Student: A tryptophan on a loop stands out at this site on the DUF192 domain-containing protein from Acidobacteriota.

Here is the target: MKIRVHNRTKDTLVADAADVANTSETRKEGLLKRTGLTPGEGLWITPCEAVHCFFMKFTIDIVFLNKAKQVVKVSPSVKPWRVAGSLRAHSVLELPEGQIQATGTARGDQLEFEKLPA

And here is the starting minibinder, 92 residues long: GEEEREKVREMLELIERTLESSGEGFEESMDELGEFVAENVEELIKAGVLELIARYAKAMLRNPEAEIESEEEFRRFFEAMRERLRRKLEEQ

Predicted starting complex, target first:
Amino acid sequence: MKIRVHNRTKDTLVADAADVANTSETRKEGLLKRTGLTPGEGLWITPCEAVHCFFMKFTIDIVFLNKAKQVVKVSPSVKPWRVAGSLRAHSVLELPEGQIQATGTARGDQLEFEKLPA
Amino acid sequence: GEEEREKVREMLELIERTLESSGEGFEESMDELGEFVAENVEELIKAGVLELIARYAKAMLRNPEAEIESEEEFRRFFEAMRERLRRKLEEQ
């Protein structure tokens, strides 16, 4: 399943087609099989309050969202072997490094998700 | 099963190698571990290894700015994983 993520507050496109990790297996796998993320990609992990980048091979941007998909925390440029989380988060959006800055995404912004057809 | 247990043994050997090294050798061993994990994600999930990693990371979040950055911090992580993996192999 793919989703498109728009920042309604900043009127910017956050992800063209992000993958969804909504099962125990997909949440545990995360991005471990990947060697990078290209512009437009992302991974939405739900439910999730925190992620780790243990064993990862590349840096990512991480956006933490509440149930209403408002941004509660941003963590840009999270290197491998780091952890990040928020007690206020219900889900996490992992993005290519630099995407937070490029889209102006900040705490308090409202995101909108669109389910893409198969 | 025995396939998952073999992957646990291989990971444990790589962790031991990492703990026996230092400096640049330590970094190279960690790269080998990263490649091993990426190639064996499904087996490591079945073996409960990724769950152990996630539990360690969750405990670190008592400090929300927590990270593993220094060689000492990495050694502490790998020592914890070594103990847990040894116990998994003993649970037959």

How do they meet?

Tutor: That tryptophan is the target's W81, which forms an aromatic patch with its F54 and F55. The binder's helices cover the patch and reach the target's K28, E29, L32 and K33, while a binder loop runs past target R82. All structures and outcomes here are computed, and none reflects a measured affinity.

Student: In the binder, V37 rests on target F55 and F78 on target W81. What does V37I/F78E do?

Tutor: The predicted effect is strongly negative, and no reliable pose emerges. Putting a charge against the tryptophan may be costly, as may enlarging position 37, but this mutant cannot separate them.

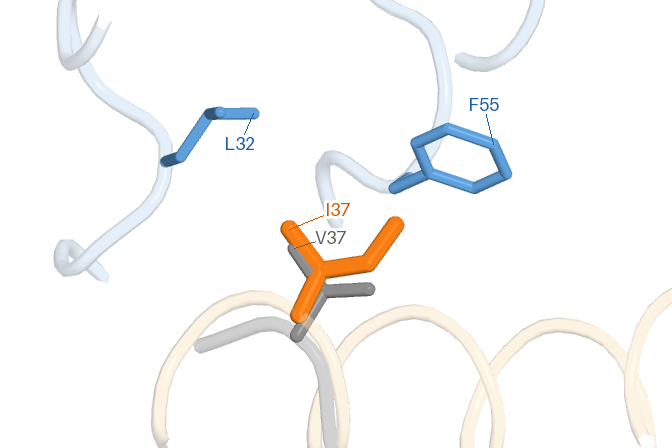
V37I beside target L32 and F55, with the old side chain gray, the new one orange and target residues blue. Only one of the repeated predictions is pictured each time, with dashes for its possible hydrogen bonds; only those that persist from model to model count as bonds in the text.

Student: Binder L33 also lies against target F55. What about L33Y?

Tutor: It underperforms in silico and cannot be placed with confidence. Tyrosine's rigid ring and hydroxyl probably fit poorly where leucine sits.

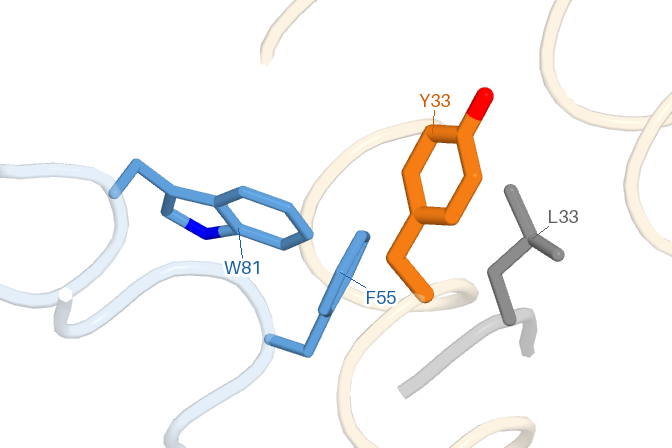
L33Y with target F55 and W81.

Student: And A38G/I53V? A38, in helix 2, grazes target L32 and K33, while I53, in helix 3, meets target H52, F54 and F55.

Tutor: This mutant is expected to be a stronger binder and becomes the working design. V53 keeps all three partners, and G38 stays marginal. Binder V41 gains target L32, while binder L50 loses target K28. Smaller side chains may let the helices settle differently, though neither mutation can take the credit alone.

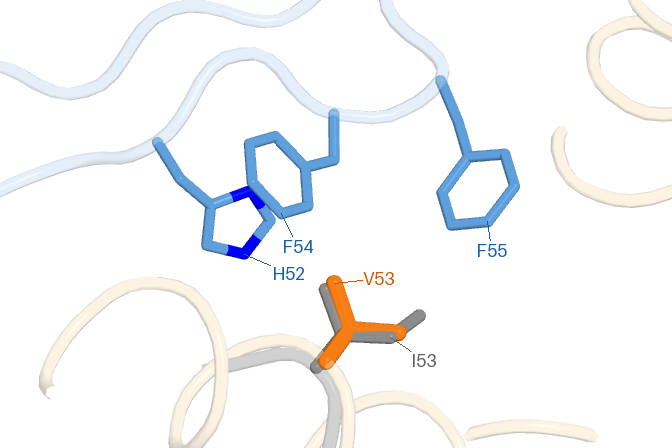
I53V with target H52, F54 and F55.

Student: What happens with G34A/L50M? G34 only brushes target F55 and K57, and L50 leans on target L32.

Tutor: The predicted effect is positive, so both join the working design. A34 now sits against F55, and M50 keeps L32. Binder E42 adds packing with target K33, although binder M30 and E69 lose their hold on target W81 and R82, respectively. Alanine offers the ring a methyl group and favors a helix, which could explain the gain, but flexible methionine may contribute too.

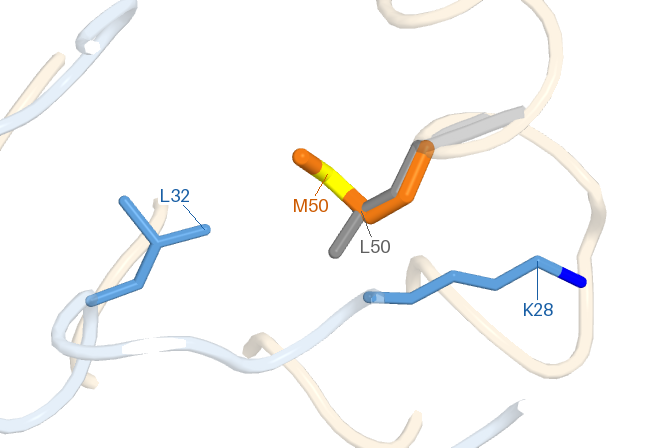
L50M near target K28 and L32.

Student: How about V41A/I68P? V41 touches target E29, L32 and K33. Loop residue I68 contacts target F54 and hydrogen-bonds through its backbone to target W81 and R82.

Tutor: That is expected to be a weaker binder. A41 retains only K33. P68 keeps F54 but neither hydrogen bond, and binder E67 loses its salt bridge to R82. Reduced packing at 41 is a plausible cause, though this pair alone cannot establish it.

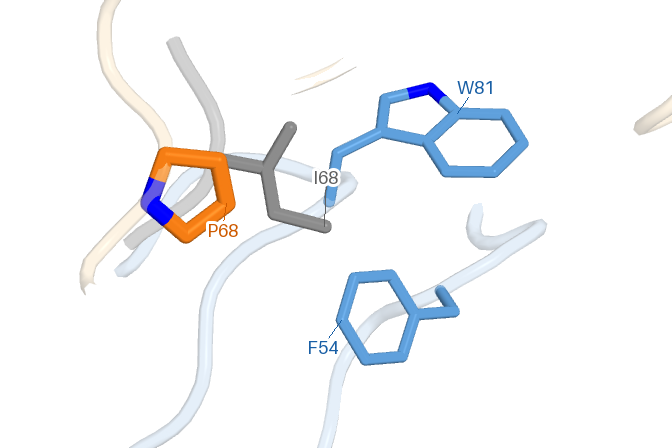
I68P with target F54 and W81.

Student: Binder A66 shares a backbone hydrogen bond with target V83. Does A66S matter?

Tutor: The prediction is essentially unchanged. S66 only skims V83, while binder E69 regains its salt bridge to target R82, perhaps offsetting the loss. The working design keeps alanine.

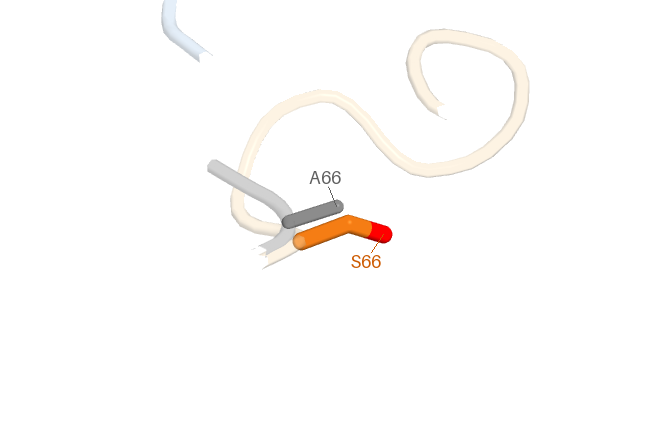
A66S, with no target residue near enough to draw.

Student: G38 makes only glancing contact with target L32, K33 and K57. What does G38M do?

Tutor: It underperforms in silico, even though M38 settles against target K33. The contacts do not explain the decline, but they show that added packing need not help.

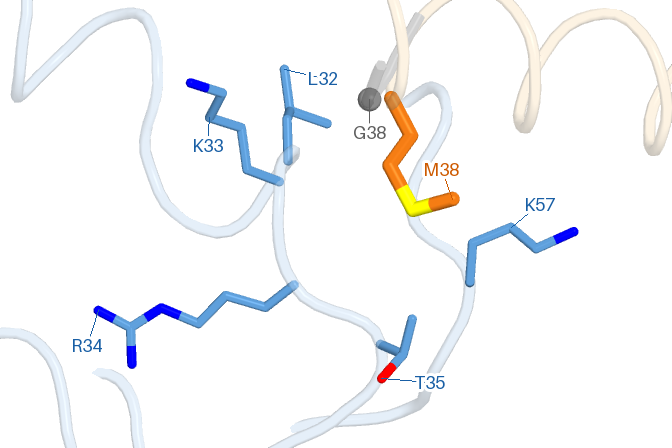
G38M among target L32, K33, R34, T35 and K57.

Student: And V37I/F74L, where V37 meets target F55 and F74, in helix 4, meets target W81?

Tutor: The predicted effect is large and negative. Both new residues keep those partners, but binder A57 shifts from target F54 to V83, and binder E67 loses target R82. Extra bulk at 37 or the missing ring at 74 may disturb how the binder sits.

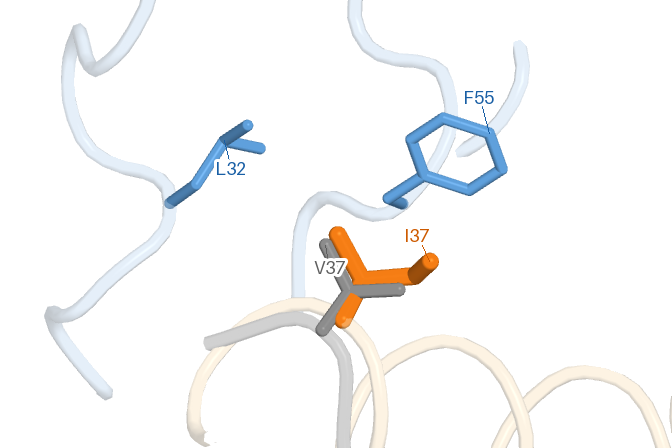
V37I next to target L32 and F55.

Student: What about A54Y/I68W? A54 scarcely reaches target H52, and I68 has its contact with target F54 and its backbone bonds.

Tutor: It performs about the same in silico and is not kept. Y54 lies against H52, and W68 against target F54 and R82. However, the backbone bond to target W81 disappears, as does binder E67's salt bridge, so gains and losses may cancel.

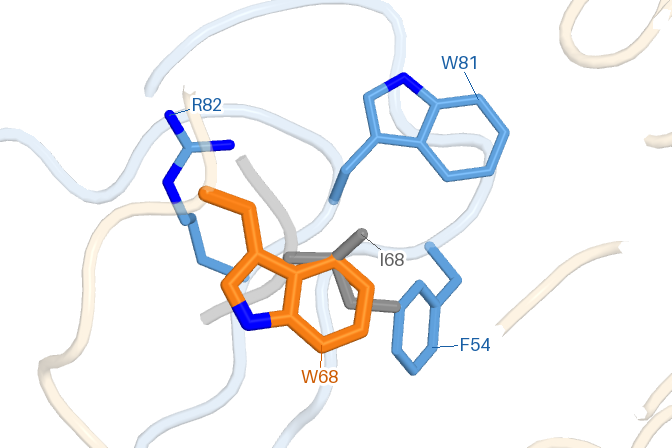
I68W with target F54, W81 and R82.

Student: A57 nestles against target H52 and F54. How does A57G fare?

Tutor: The predicted effect is neutral, and alanine stays. G57 merely brushes target F54 and V83, suggesting that this methyl group contributes little.

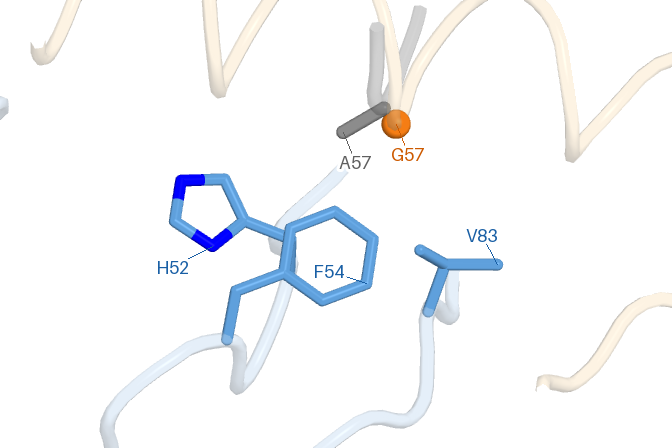
A57G near target H52, F54 and V83.

Student: What does F78H do to the phenylalanine that rests on target W81?

Tutor: This mutant is expected to be a much weaker binder, with no dependable pose. Histidine is aromatic but smaller and more polar, so the position appears to need a hydrophobic partner for tryptophan. That also fits the mutant containing F78E.

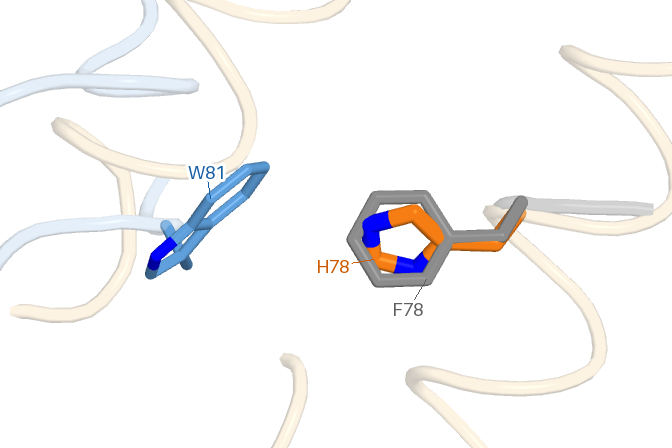
F78H beside target W81, with the mutant overlaid on the earlier design's pose.

Student: And V37L alone, at the valine touching target F55?

Tutor: It underperforms severely in silico, and its placement is uncertain. Leucine is also hydrophobic, so size or shape is the likely problem, consistent with both mutants containing V37I.

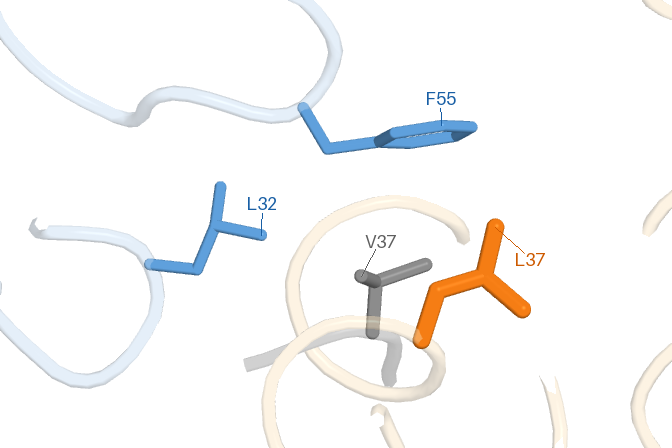
V37L near target L32 and F55, superimposed on the earlier design's pose.

Student: What about V37E/V41I? That changes the same valine and the one spanning target E29, L32 and K33.

Tutor: The predicted effect is sharply negative, again without a trustworthy pose. Burying a carboxylate against target F55 is probably costly, although V41I's share is unknown.

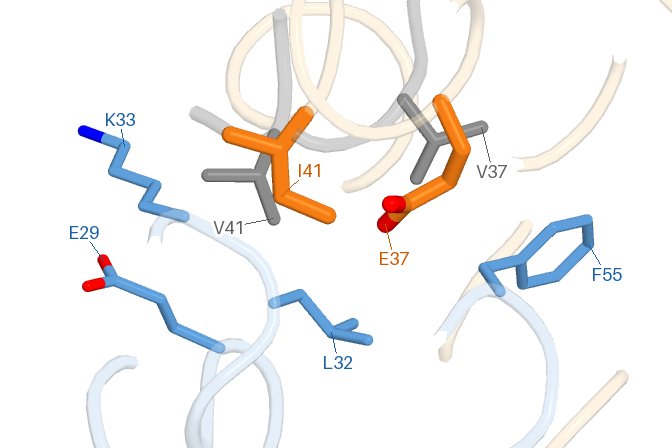
V37E/V41I with target E29, L32, K33 and F55.

Student: M60 contacts target F54 and V83, while loop residue P64 skims target K73, V83, A84 and G85. What comes of M60F/P64I?

Tutor: It is expected to be a far weaker binder. F60 keeps only V83, I64 makes no lasting contact, and binder I68 loses its backbone bond to target W81. The rigid ring may fit less well than methionine, or removing proline may loosen the loop.

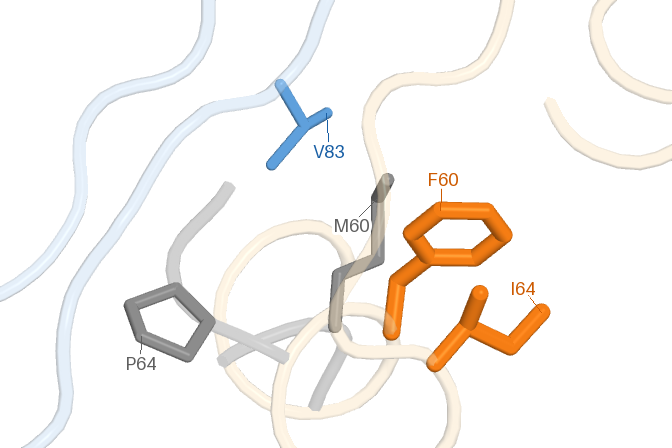
M60F/P64I near target V83, with the old binder overlaid on the new pose.

Student: And G38Q/F77L? G38 hardly contacts anything, whereas F77 touches target F54, F55 and W81.

Tutor: The pair underperforms in silico. Q38 hydrogen-bonds to the backbone of F55, but L77 no longer reaches that residue. Binder M50 trades target L32 for F55, and binder I68 loses its bond to W81. Either reduced aromatic coverage or a long side chain at 38, as in G38M, could be responsible.

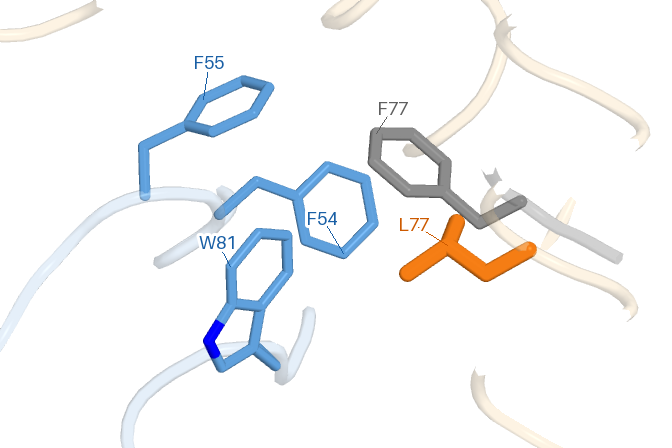
F77L with target F54, F55 and W81.

Student: Binder L61 lies against target A50 and V83. What does L61V change?

Tutor: The prediction hardly moves, and leucine stays. V61 keeps V83 and gives up A50, so that contact seems dispensable.

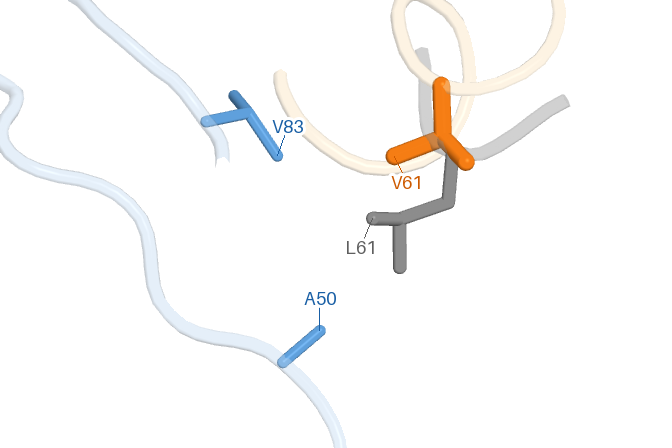
L61V beside target A50 and V83.

Student: How about P64V/E69Q? P64 has only its light contacts around target V83, and E69 just grazes target R82.

Tutor: The predicted effect is heavily negative, and no convincing pose results. Such faint contacts do not explain it. Both mutants that replace P64 fare very poorly, hinting that proline shapes the loop, though neither isolates it.

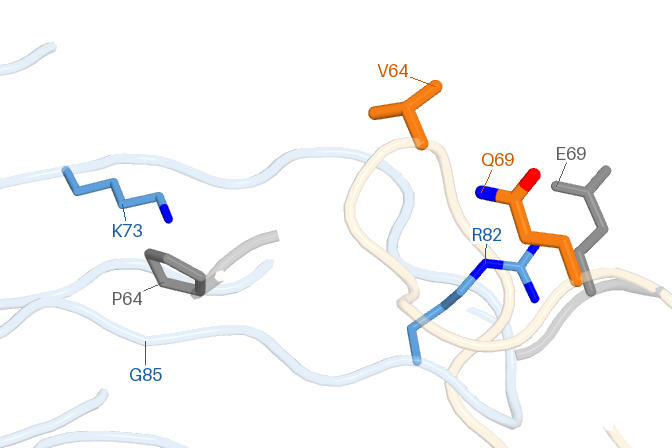
P64V/E69Q near target K73, R82 and G85, overlaid on the earlier design's pose.

Student: What about I68P by itself? I68 still contacts target F54 and bonds through its backbone to target W81 and R82.

Tutor: It outperforms the working design in silico and is carried forward. P68 keeps the bond to R82 but loses the F54 contact and the bond to W81, while binder M30 regains W81. Proline has no backbone NH to donate, yet its rigidity may hold the loop in a useful shape. This also points to V41A as the liability in V41A/I68P.

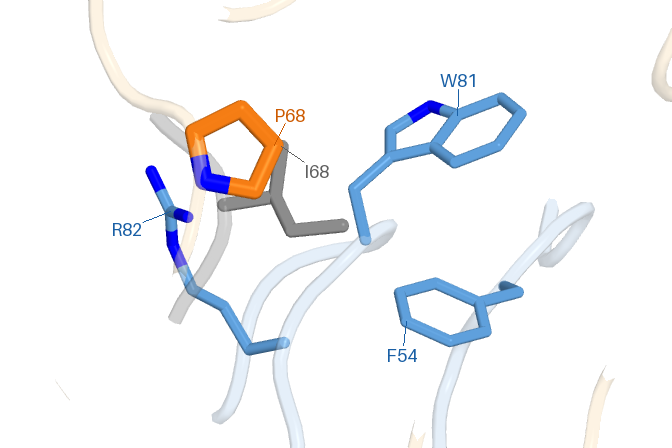
I68P alongside target F54, W81 and R82.

Student: And E24K/E42D? E24 has no persistent target contact. E42 lies against target K33 and forms a salt bridge with it, close to the like charge of target E29.

Tutor: There is no appreciable predicted effect, so neither is kept. K24 still makes no stable contact. The shorter D42 loses the packing but keeps the salt bridge and remains near E29, probably leaving the charge balance similar.

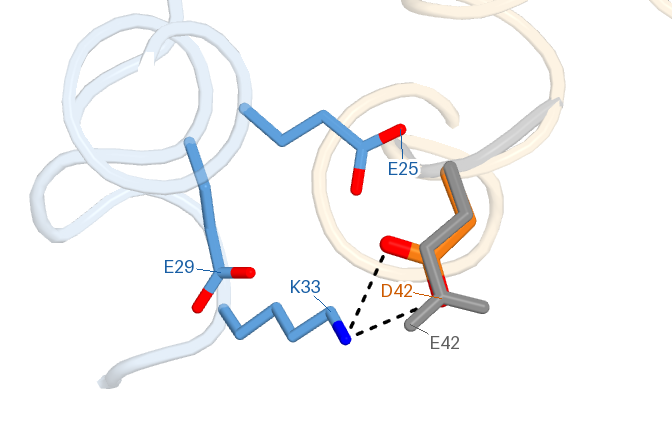
E42D with target E25, E29 and K33.

Student: Which design comes out best overall?

Tutor: The one carrying G34A/A38G/L50M/I53V/I68P. It is expected to be a much stronger binder than the start, and its interface is confidently modelled.

Its sequence is: GEEEREKVREMLELIERTLESSGEGFEESMDELAEFVGENVEELIKAGVMELVARYAKAMLRNPEAEPESEEEFRRFFEAMRERLRRKLEEQ

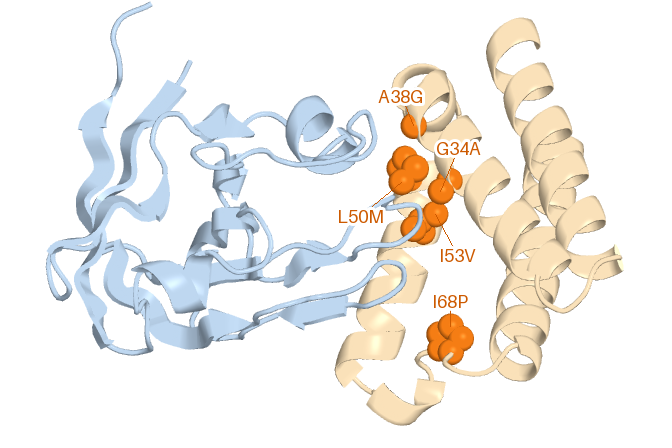
The whole final complex, with the target pale blue, the binder pale orange and side chains that differ from the start as orange spheres.

Student: So what does this target want from a binder?

Tutor: The predictions favor a closely fitted hydrophobic surface over the target's F54, F55 and W81. Single mutations make the clearest case for binder V37 and L33 against F55, and for F78 against W81. Paired mutations suggest, less firmly, keeping binder F74, F77 and M60.

They also favor small binder residues at 34 and 38, in company with M50 and V53, and a valine at 41 to reach target E29, L32 and K33. Either acidic residue at binder position 42 can pair with that lysine. In the binder loop, proline is favored at 68 and probably at 64, while helix positions 57 and 61 tolerate trimming.

They disfavor enlarging binder position 37, placing polar or charged side chains at 33, 37 or 78, lengthening 38, and cutting 41 back to alanine.